# Reshaping an Antibody Interface on an Arm DNA-Binding Domain

The target was an Arm DNA-binding domain-containing protein from Cytophagales; the sequence shown may be only one domain of it. The binder was an antibody Fv, with heavy chain HC and light chain LC. Every structure and every binding outcome below was estimated by computation; none has been measured.

The target sequence was MASIDVLLYTSKVLKNGEHPIMVRLIKDRKPKYISVGMSCSKAMWDDKKNLPAKKHPLATEMIIKIERTKTDARRLLMQLEDEKASFTAEEFTKKLKNQVNV

The starting Fv was VH: QVQLVQSGAEVKKPGASVKVSCRASGYGFVGLPVSWVRQAPGQGLEWMGWIFADISMIDYSQKLQGRVTMTTDTSTNTVYMELRTLQSDDTAVYYCARGAHDDEDYNYPYGMGVWGQGTTVTVSS VL: DVVMTQSPLSLPVTLGQPASISCRSSQSLLYSDGNNYLNWFQQGPGQSPRRLIYKGSNRSSGVPDRFSGSGSGTDFTLKISRVEAEDVGVYYCMQALQTPFTFGGGTKVEIK

In silico complex, binder last:
């Protein structure tokens, strides 16, 4: 069974001092990560909601992109399960990147 | 520049418990597992288990099942390993190790690229 | 459990000469993502382990290019093209494909 969530990836510090916003797929207890293409400071991140704080200047844009990425990931997972295809988290992550970057 | 700093050496009697801490400086643990590995005197390395700090996903070595507990405190970037019912053959240096990454390694979190300094635990009667 | 077998167990070497360490797993470490889940570590005397190689052949940041990893599936090799004094210590391979993660028995490299 696979799960999809979002986190601020604070184990990575970008050159601007911020952290990448990531979609995390967990399948067979193996995590894979996809960048949402945006970053956020820890101070501007709501840990309880796993979303940018309301006061963040780009909060609305970030939330839309986060939810779109999560929804696309769920849709792809459902398509793969309907085909009864065996897949790994890596294969799913790769397909998601292709959808997001198109 | 990530450092994993472990708690100090411990001397214990058989039947006691030990709790070793591992705190990250620089980078935190969110999104990466922390493994615990031990090394008995003059011996090789033995994996004990791993924990993801932010989601409490845990896996223990079958050999240690029931005696080991791993916990986290994400507010202090600290992971704990507790080993109970200690015996003399639990005498070892205990290491924490985190997955390392550069941008190309996001999808290889179990690589143990960053190690703590080790904590010597001595169990003697 | 995946069994990891290293050879040799002891490797006396001459400074400036090449060294080679073998690691064999009881089952393939090549995952469906195309990666070999095999790491190499070095542990100097009295020190913590340090990762040298991940995914079978990728050098970790800060590791000199005299270290290289090769192999796939069940057979892996760590090579040091020119051994230096700082290369002494025990070398371990480790599989990271499935839990429990398991290490080879170690190869002790000494300057003779």

Residues are numbered sequentially along each chain shown. Binder residues carry HC or LC, and the others belong to the target. The site combined strands (Leu7, Leu8, Met22, Arg24, Ile26, Lys30 to Tyr33), loops (Tyr9 to Lys12, Pro20, Arg29) and a helical edge (Glu90, Lys94). It therefore offered greasy and aromatic surface ringed by positive charge. Each variant was compared with the parent, meaning the best design so far.

## 1. HC P109Y

HC Pro109, in CDR-H3, packed against target Pro31. The mutation exchanged a small, rigid ring for a larger aromatic one with a hydroxyl.

The variant was predicted to be advantageous and became the parent. HC Tyr109 still packed on Pro31, and its side chain now hydrogen-bonded to that residue's backbone. The likely reason is that tyrosine added polar contact without giving up the greasy one.

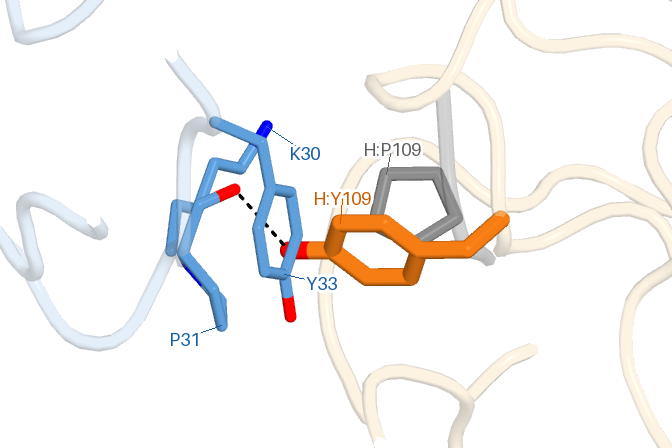
HC P109Y beside target Lys30, Pro31 and Tyr33, with the old side chain gray, the new one orange and target residues blue. Only one of the repeated predictions is pictured each time, with dashes for its possible hydrogen bonds; the description keeps to bonds found in a majority of the models.

## 2. HC G31N/N107L

HC Gly31, in CDR-H1, made backbone hydrogen bonds to Tyr9 and Tyr33. HC Asn107, in CDR-H3, packed on Lys32, and its side chain hydrogen-bonded to the backbone of Tyr33.

Together the mutations were predicted to be damaging, so the parent stayed. HC Asn31 gained several hydrogen bonds around Thr10 and Ser11, but HC Leu107 kept only the Lys32 packing. Leucine's inability to replace the lost polar contact may explain the result, though the two mutations were not separated.

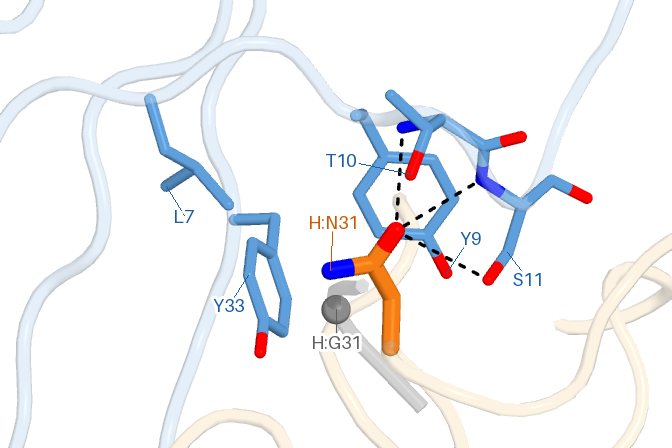
HC G31N near target Leu7, Tyr9, Thr10, Ser11 and Tyr33.

## 3. HC E104P/Y106T

Both positions lie in CDR-H3. HC Glu104 only grazed Lys12, while HC Tyr106 packed on Tyr9, Lys12 and Met22.

This variant, too, was predicted to be damaging and was not carried forward. HC Pro104 had no lasting contact, and HC Thr106 made only slight contact with Tyr33. Loss of the broad aromatic surface at 106 is a plausible cause, but E104P could have contributed.

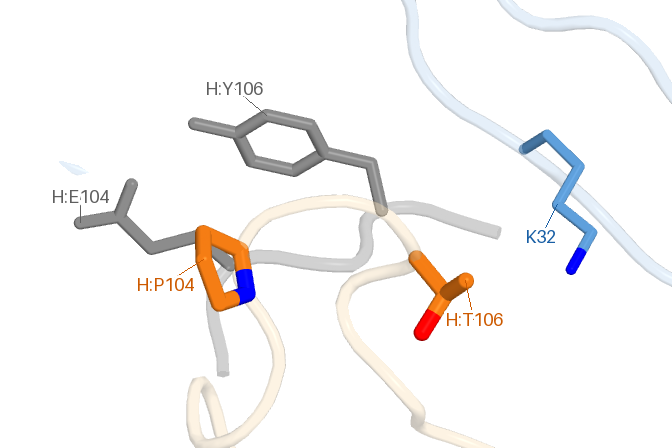
HC Y106T and E104P near target Lys32, with the old binder laid onto the new pose.

## 4. HC L32Y/Y110F

HC Leu32, in CDR-H1, packed on Ser11. HC Tyr110, in CDR-H3, made marginal contact with Lys30.

The pair was predicted to be strongly damaging, and the parent was kept. The model could not place this variant reliably, so there were no new contacts to interpret. The extra size and polarity at position 32 may have been unwelcome, but the contacts do not settle which mutation mattered.

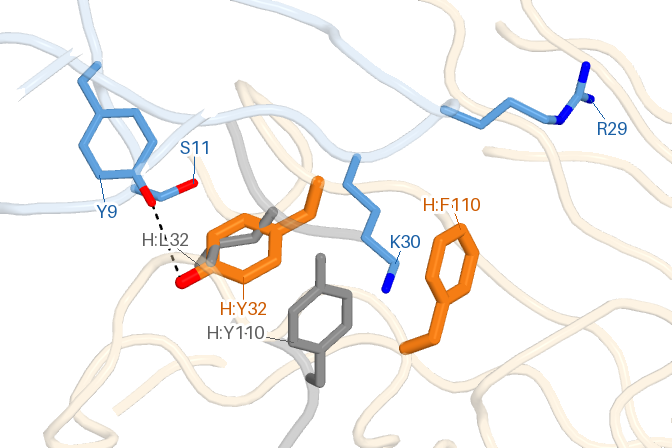
HC L32Y and Y110F near target Tyr9, Ser11, Arg29 and Lys30.

## 5. HC F29Y/Y106D

HC Phe29, in CDR-H1, sat at the margin of Ser11. HC Tyr106 packed on Tyr9, Lys12 and Met22, and the mutation replaced its ring with a short acid.

The prediction was strongly damaging, leaving the parent unchanged. HC Asp106 did form a salt bridge with Lys12, and HC Tyr110 gained packing on Pro31, while HC Tyr29 touched Ser11 as lightly as before. Probably the new charge pair did not repay the lost aromatic packing.

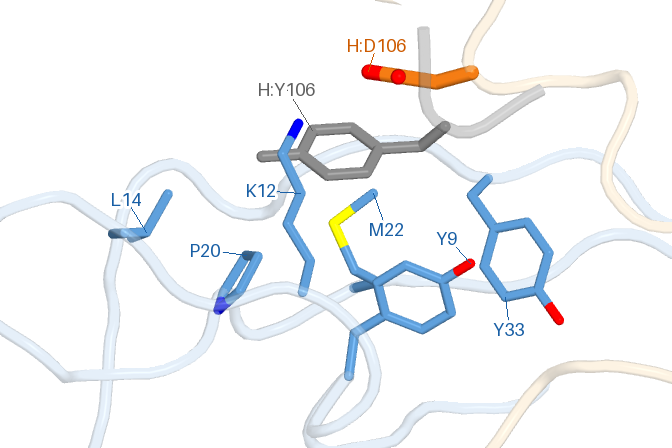
HC Y106D near target Tyr9, Lys12, Leu14, Pro20, Met22 and Tyr33.

## 6. HC P33A/H101T

HC Pro33, in CDR-H1, had no steady target contact. HC His101, in CDR-H3, packed on Tyr9 and hydrogen-bonded to it.

This variant was predicted to be advantageous and became the new parent. The pose shifted: HC Thr101 packed on Tyr9, Ser11 and Lys12 and made a backbone hydrogen bond to Lys12, while HC Tyr27 reached Thr10. A salt bridge from HC Asp59 to Arg29 was lost. Threonine's smaller size may have allowed closer contact, but P33A cannot be excluded as a contributor.

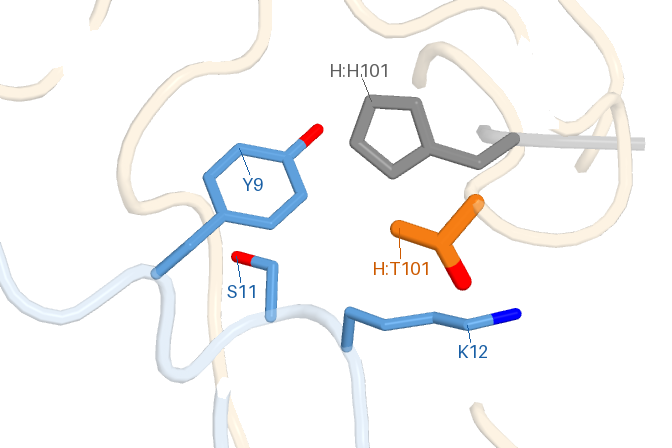
HC H101T near target Tyr9, Ser11 and Lys12.

## 7. HC F52W/I58F

Both residues belong to CDR-H2. HC Phe52 packed on Pro31, and HC Ile58 made a backbone hydrogen bond to Arg29.

Enlarging both was predicted to be strongly damaging, so the parent stayed. The listed contacts survived at both positions although the pose shifted, so they do not explain the loss. Excess bulk is one possibility.

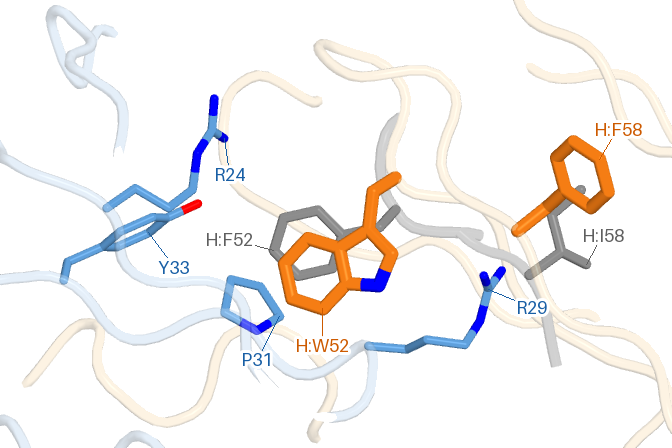
HC F52W and I58F near target Arg24, Arg29, Pro31 and Tyr33.

## 8. HC I55E

HC Ile55, in CDR-H2, packed on Ile26. The mutation put an acid in its place, with Arg24 close by.

Alone, it was predicted to be strongly damaging, and the parent was retained. The model gave no trustworthy placement for the variant. A likely reason is that a charged side chain is a poor substitute for a greasy one against Ile26, even with an arginine nearby.

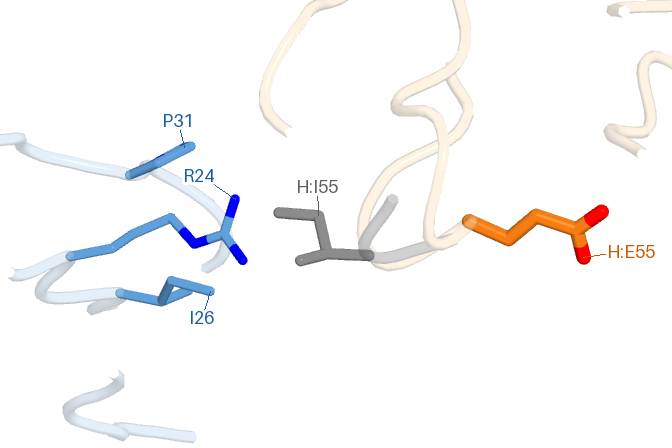
HC I55E near target Arg24, Ile26 and Pro31, with the variant laid onto the earlier design's pose.

## 9. HC N107R

HC Asn107 packed on Lys32 and Tyr33, and its side chain hydrogen-bonded to the Tyr33 backbone. Arginine was longer and positively charged.

This single mutation was also predicted to be strongly damaging and was set aside. Again the complex could not be modelled with confidence. Repulsion between the new positive charge and Lys32 is a reasonable inference.

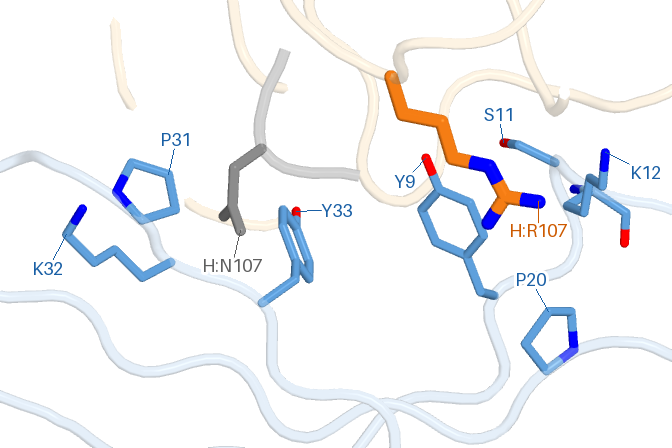
HC N107R near target Tyr9, Ser11, Lys12, Pro20, Pro31, Lys32 and Tyr33, with the variant laid onto the earlier design's pose.

## 10. HC F52V/Y106S

HC Phe52 packed on Pro31, while HC Tyr106 packed on Tyr9, Met22 and Tyr33. Both rings were replaced by small side chains.

The variant was predicted to be damaging, and the parent remained in place. HC Val52 only skimmed Pro31 and Tyr33, and HC Ser106 kept Tyr9 alone. LC Tyr31 gained packing on Glu90, but HC Tyr27 lost Thr10. Reduced greasy surface probably mattered, though the share of each mutation is unknown.

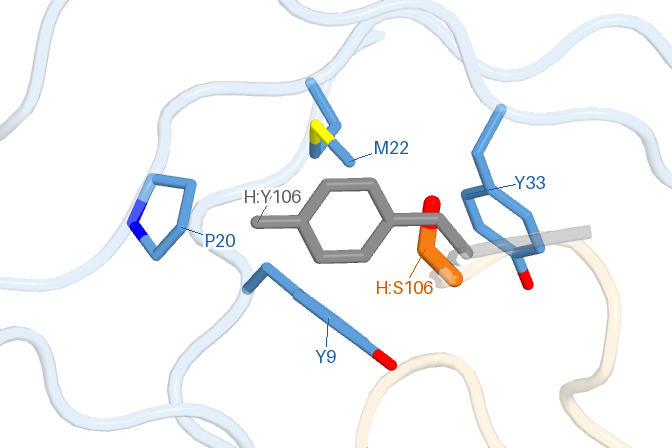
HC Y106S near target Tyr9, Pro20, Met22 and Tyr33.

## 11. HC Y27I/Y106F

HC Tyr27, in CDR-H1, packed on Thr10, Val13 and His19 and made a backbone hydrogen bond to Ser11. HC Tyr106 packed on Tyr9, Met22 and Tyr33; phenylalanine would keep its ring but drop the hydroxyl.

The pair was predicted to be tolerated, with no clear change, and the parent was kept. HC Ile27 packed on Ser11 and Val13, while HC Phe106 held all three earlier partners and added Lys12. This suggests that the ring at 106 matters more than its hydroxyl.

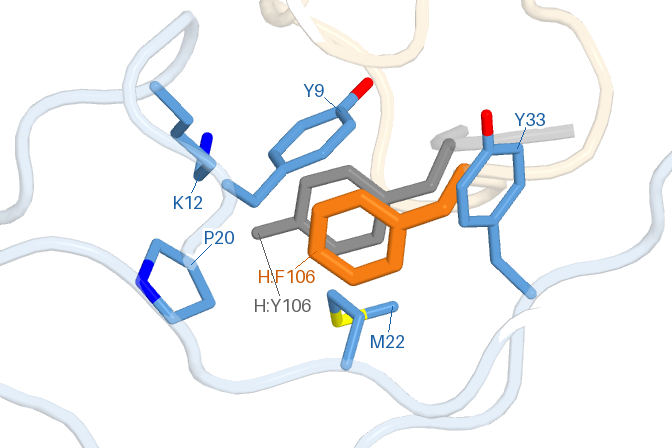
HC Y106F near target Tyr9, Lys12, Pro20, Met22 and Tyr33.

## 12. HC R98H/LC S32D

HC Arg98, in CDR-H3, only brushed Ser11. LC Ser32, in CDR-L1, had no steady target contact.

The combination was predicted to be advantageous and became the parent. Neither new residue made a lasting contact, and HC Tyr27 lost its packing on Thr10, so contacts do not explain the gain. Both mutations made the binder less positive, which may suit a lysine-rich target.

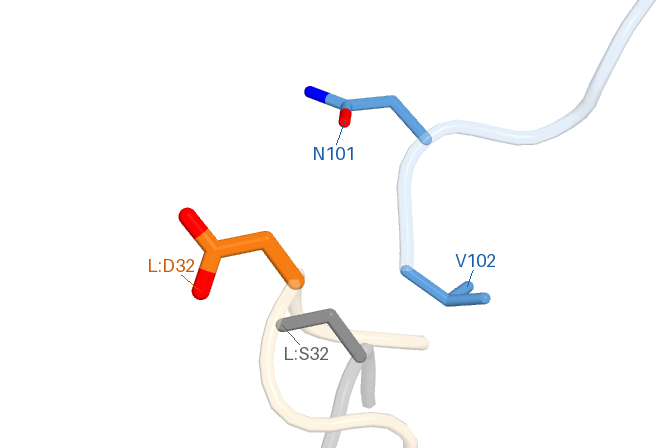
LC S32D near target Asn101 and Val102.

## 13. HC G28S/F52E

HC Gly28, in CDR-H1, lightly touched Thr10 and Ser11. HC Phe52 packed on Pro31, and glutamate would replace its ring with a charge.

The variant was predicted to be strongly damaging and was not adopted. Yet HC Ser28 hydrogen-bonded to Thr10 and to the backbones of Thr10 and Ser11, and HC Glu52 formed a salt bridge with Arg24 and a hydrogen bond to Tyr33. HC Thr101 lost Lys12. Perhaps these polar gains could not offset the missing aromatic packing on Pro31.

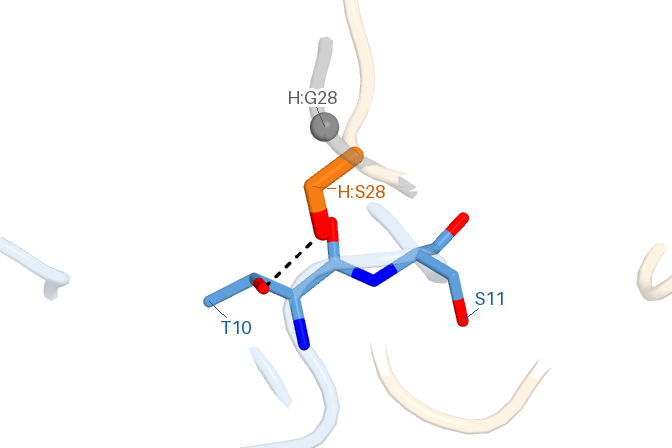
HC G28S near target Thr10 and Ser11.

## 14. HC F29Y/LC L30W

HC Phe29 skirted Ser11, and LC Leu30, in CDR-L1, had no steady target contact.

The pair was predicted to be tolerated, roughly matching the parent, which was kept. HC Tyr29 still only skirted Ser11 and LC Trp30 stayed free of the target, although HC Gly31 lost a backbone hydrogen bond to Tyr33. Both positions probably sit too far out to matter much.

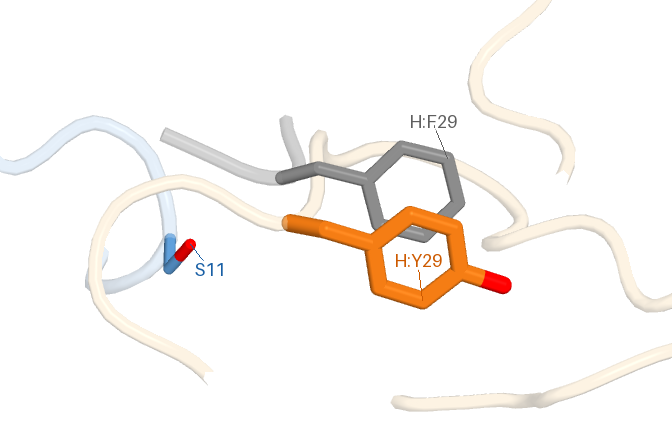
HC F29Y near target Ser11.

## 15. HC G28S/E104D

HC Gly28 again lightly touched Thr10 and Ser11. HC Glu104 had no steady contact, and aspartate would shorten it while keeping its charge.

This variant was predicted to be advantageous and became the parent. HC Ser28 made the same hydrogen bonds to Thr10 and Ser11 seen in trial 13, HC Asp104 touched nothing steadily, and HC Asn107 lost its packing on Tyr33. The serine's added polar contacts are the likelier reason, but E104D was never tested alone.

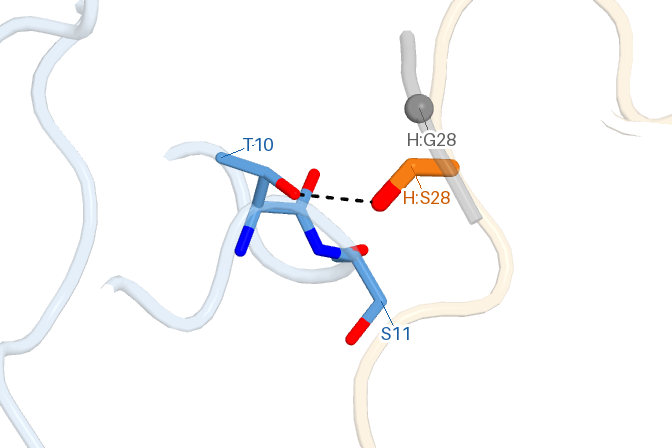
HC G28S, now paired with E104D, near target Thr10 and Ser11.

## 16. HC G31L/I55M

HC Gly31 lay lightly against Tyr9 and Tyr33. HC Ile55 made slight contact with Arg24, Ile26 and Pro31.

Together the mutations were predicted to be strongly damaging, so the parent stood. No dependable pose emerged. Leucine's bulk in place of glycine may have been hard to fit, but I55M was not isolated.

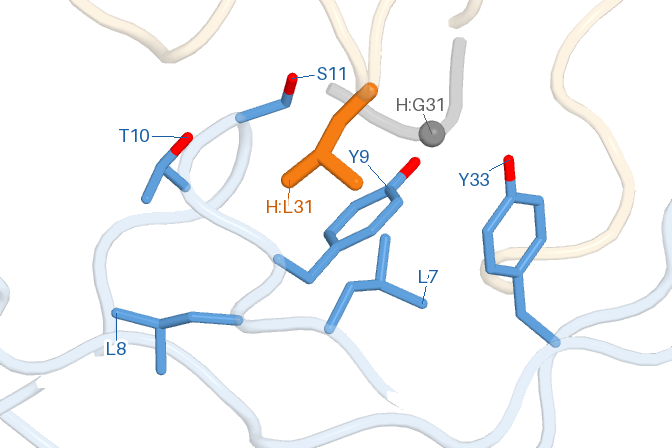
HC G31L near target Leu7, Leu8, Tyr9, Thr10, Ser11 and Tyr33.

## 17. HC Y106W/Y109T

HC Tyr106 packed on Tyr9 and Met22. HC Tyr109 packed on Pro31 and Tyr33, with a side-chain hydrogen bond to the Pro31 backbone.

The variant was predicted to be strongly damaging and was not carried forward. HC Trp106 gained Lys12 and a backbone hydrogen bond to Tyr9, but the pose shifted and HC Thr109 lost Pro31 altogether. That loss is a plausible cause, though the larger ring at 106 may have contributed.

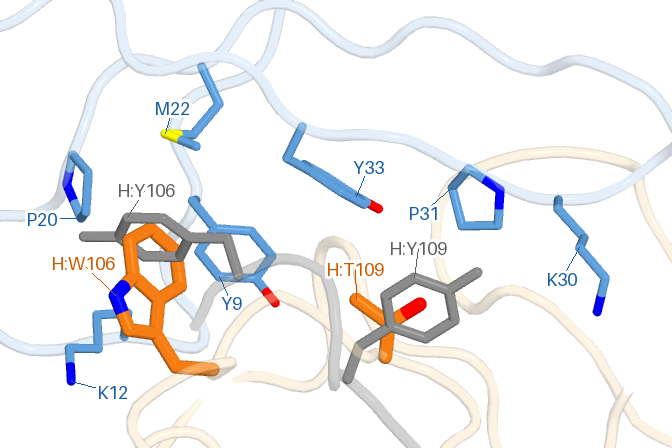
HC Y106W and Y109T near target Tyr9, Lys12, Pro20, Met22, Lys30, Pro31 and Tyr33.

## The final design

The parent from trial 15 was the overall best, with a predicted large advantage over the start. It carried HC G28S, P33A, R98H, H101T, E104D and P109Y, plus LC S32D. Its sequence was VH: QVQLVQSGAEVKKPGASVKVSCRASGYSFVGLAVSWVRQAPGQGLEWMGWIFADISMIDYSQKLQGRVTMTTDTSTNTVYMELRTLQSDDTAVYYCAHGATDDDDYNYYYGMGVWGQGTTVTVSS VL: DVVMTQSPLSLPVTLGQPASISCRSSQSLLYDDGNNYLNWFQQGPGQSPRRLIYKGSNRSSGVPDRFSGSGSGTDFTLKISRVEAEDVGVYYCMQALQTPFTFGGGTKVEIK

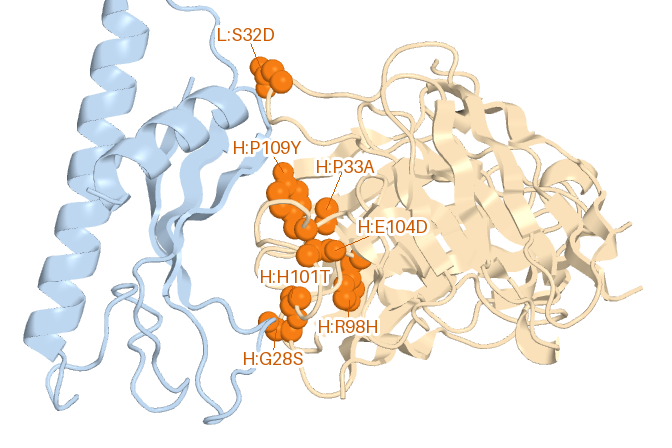
The whole final complex, with the target pale blue, the binder pale orange and the side chains that differ from the start shown as orange spheres.

## What this target wants from a binder

The predictions favor aromatic side chains over the greasy patch. At HC 106, a tyrosine-sized ring suits Tyr9 and Met22: phenylalanine was tolerated, while threonine, serine, aspartate and tryptophan all appeared in damaging variants, each with a partner. At HC 52, phenylalanine against Pro31 is favored, since valine, tryptophan and glutamate all came in losing pairs. HC Tyr109 adds packing and a hydrogen bond at Pro31.

Around this core, the predictions favor small polar residues at HC 28 and, less certainly, HC 101, facing Thr10 to Lys12. They favor asparagine at HC 107, a greasy side chain rather than an acid at HC 55, and glycine at HC 31, where both replacements came in damaging pairs. HC Asp54 and Asp59 form modelled salt bridges with Arg24 and Arg29, and neither was mutated.

The main things to avoid are positive charge beside Lys32 and trading greasy packing for charge. Basic residues nearby make acids look attractive, yet new salt bridges at HC 52 and HC 106 accompanied strongly damaging predictions. Acidic character seems safer at the edge, as at LC 32, although that benefit was never separated from HC R98H.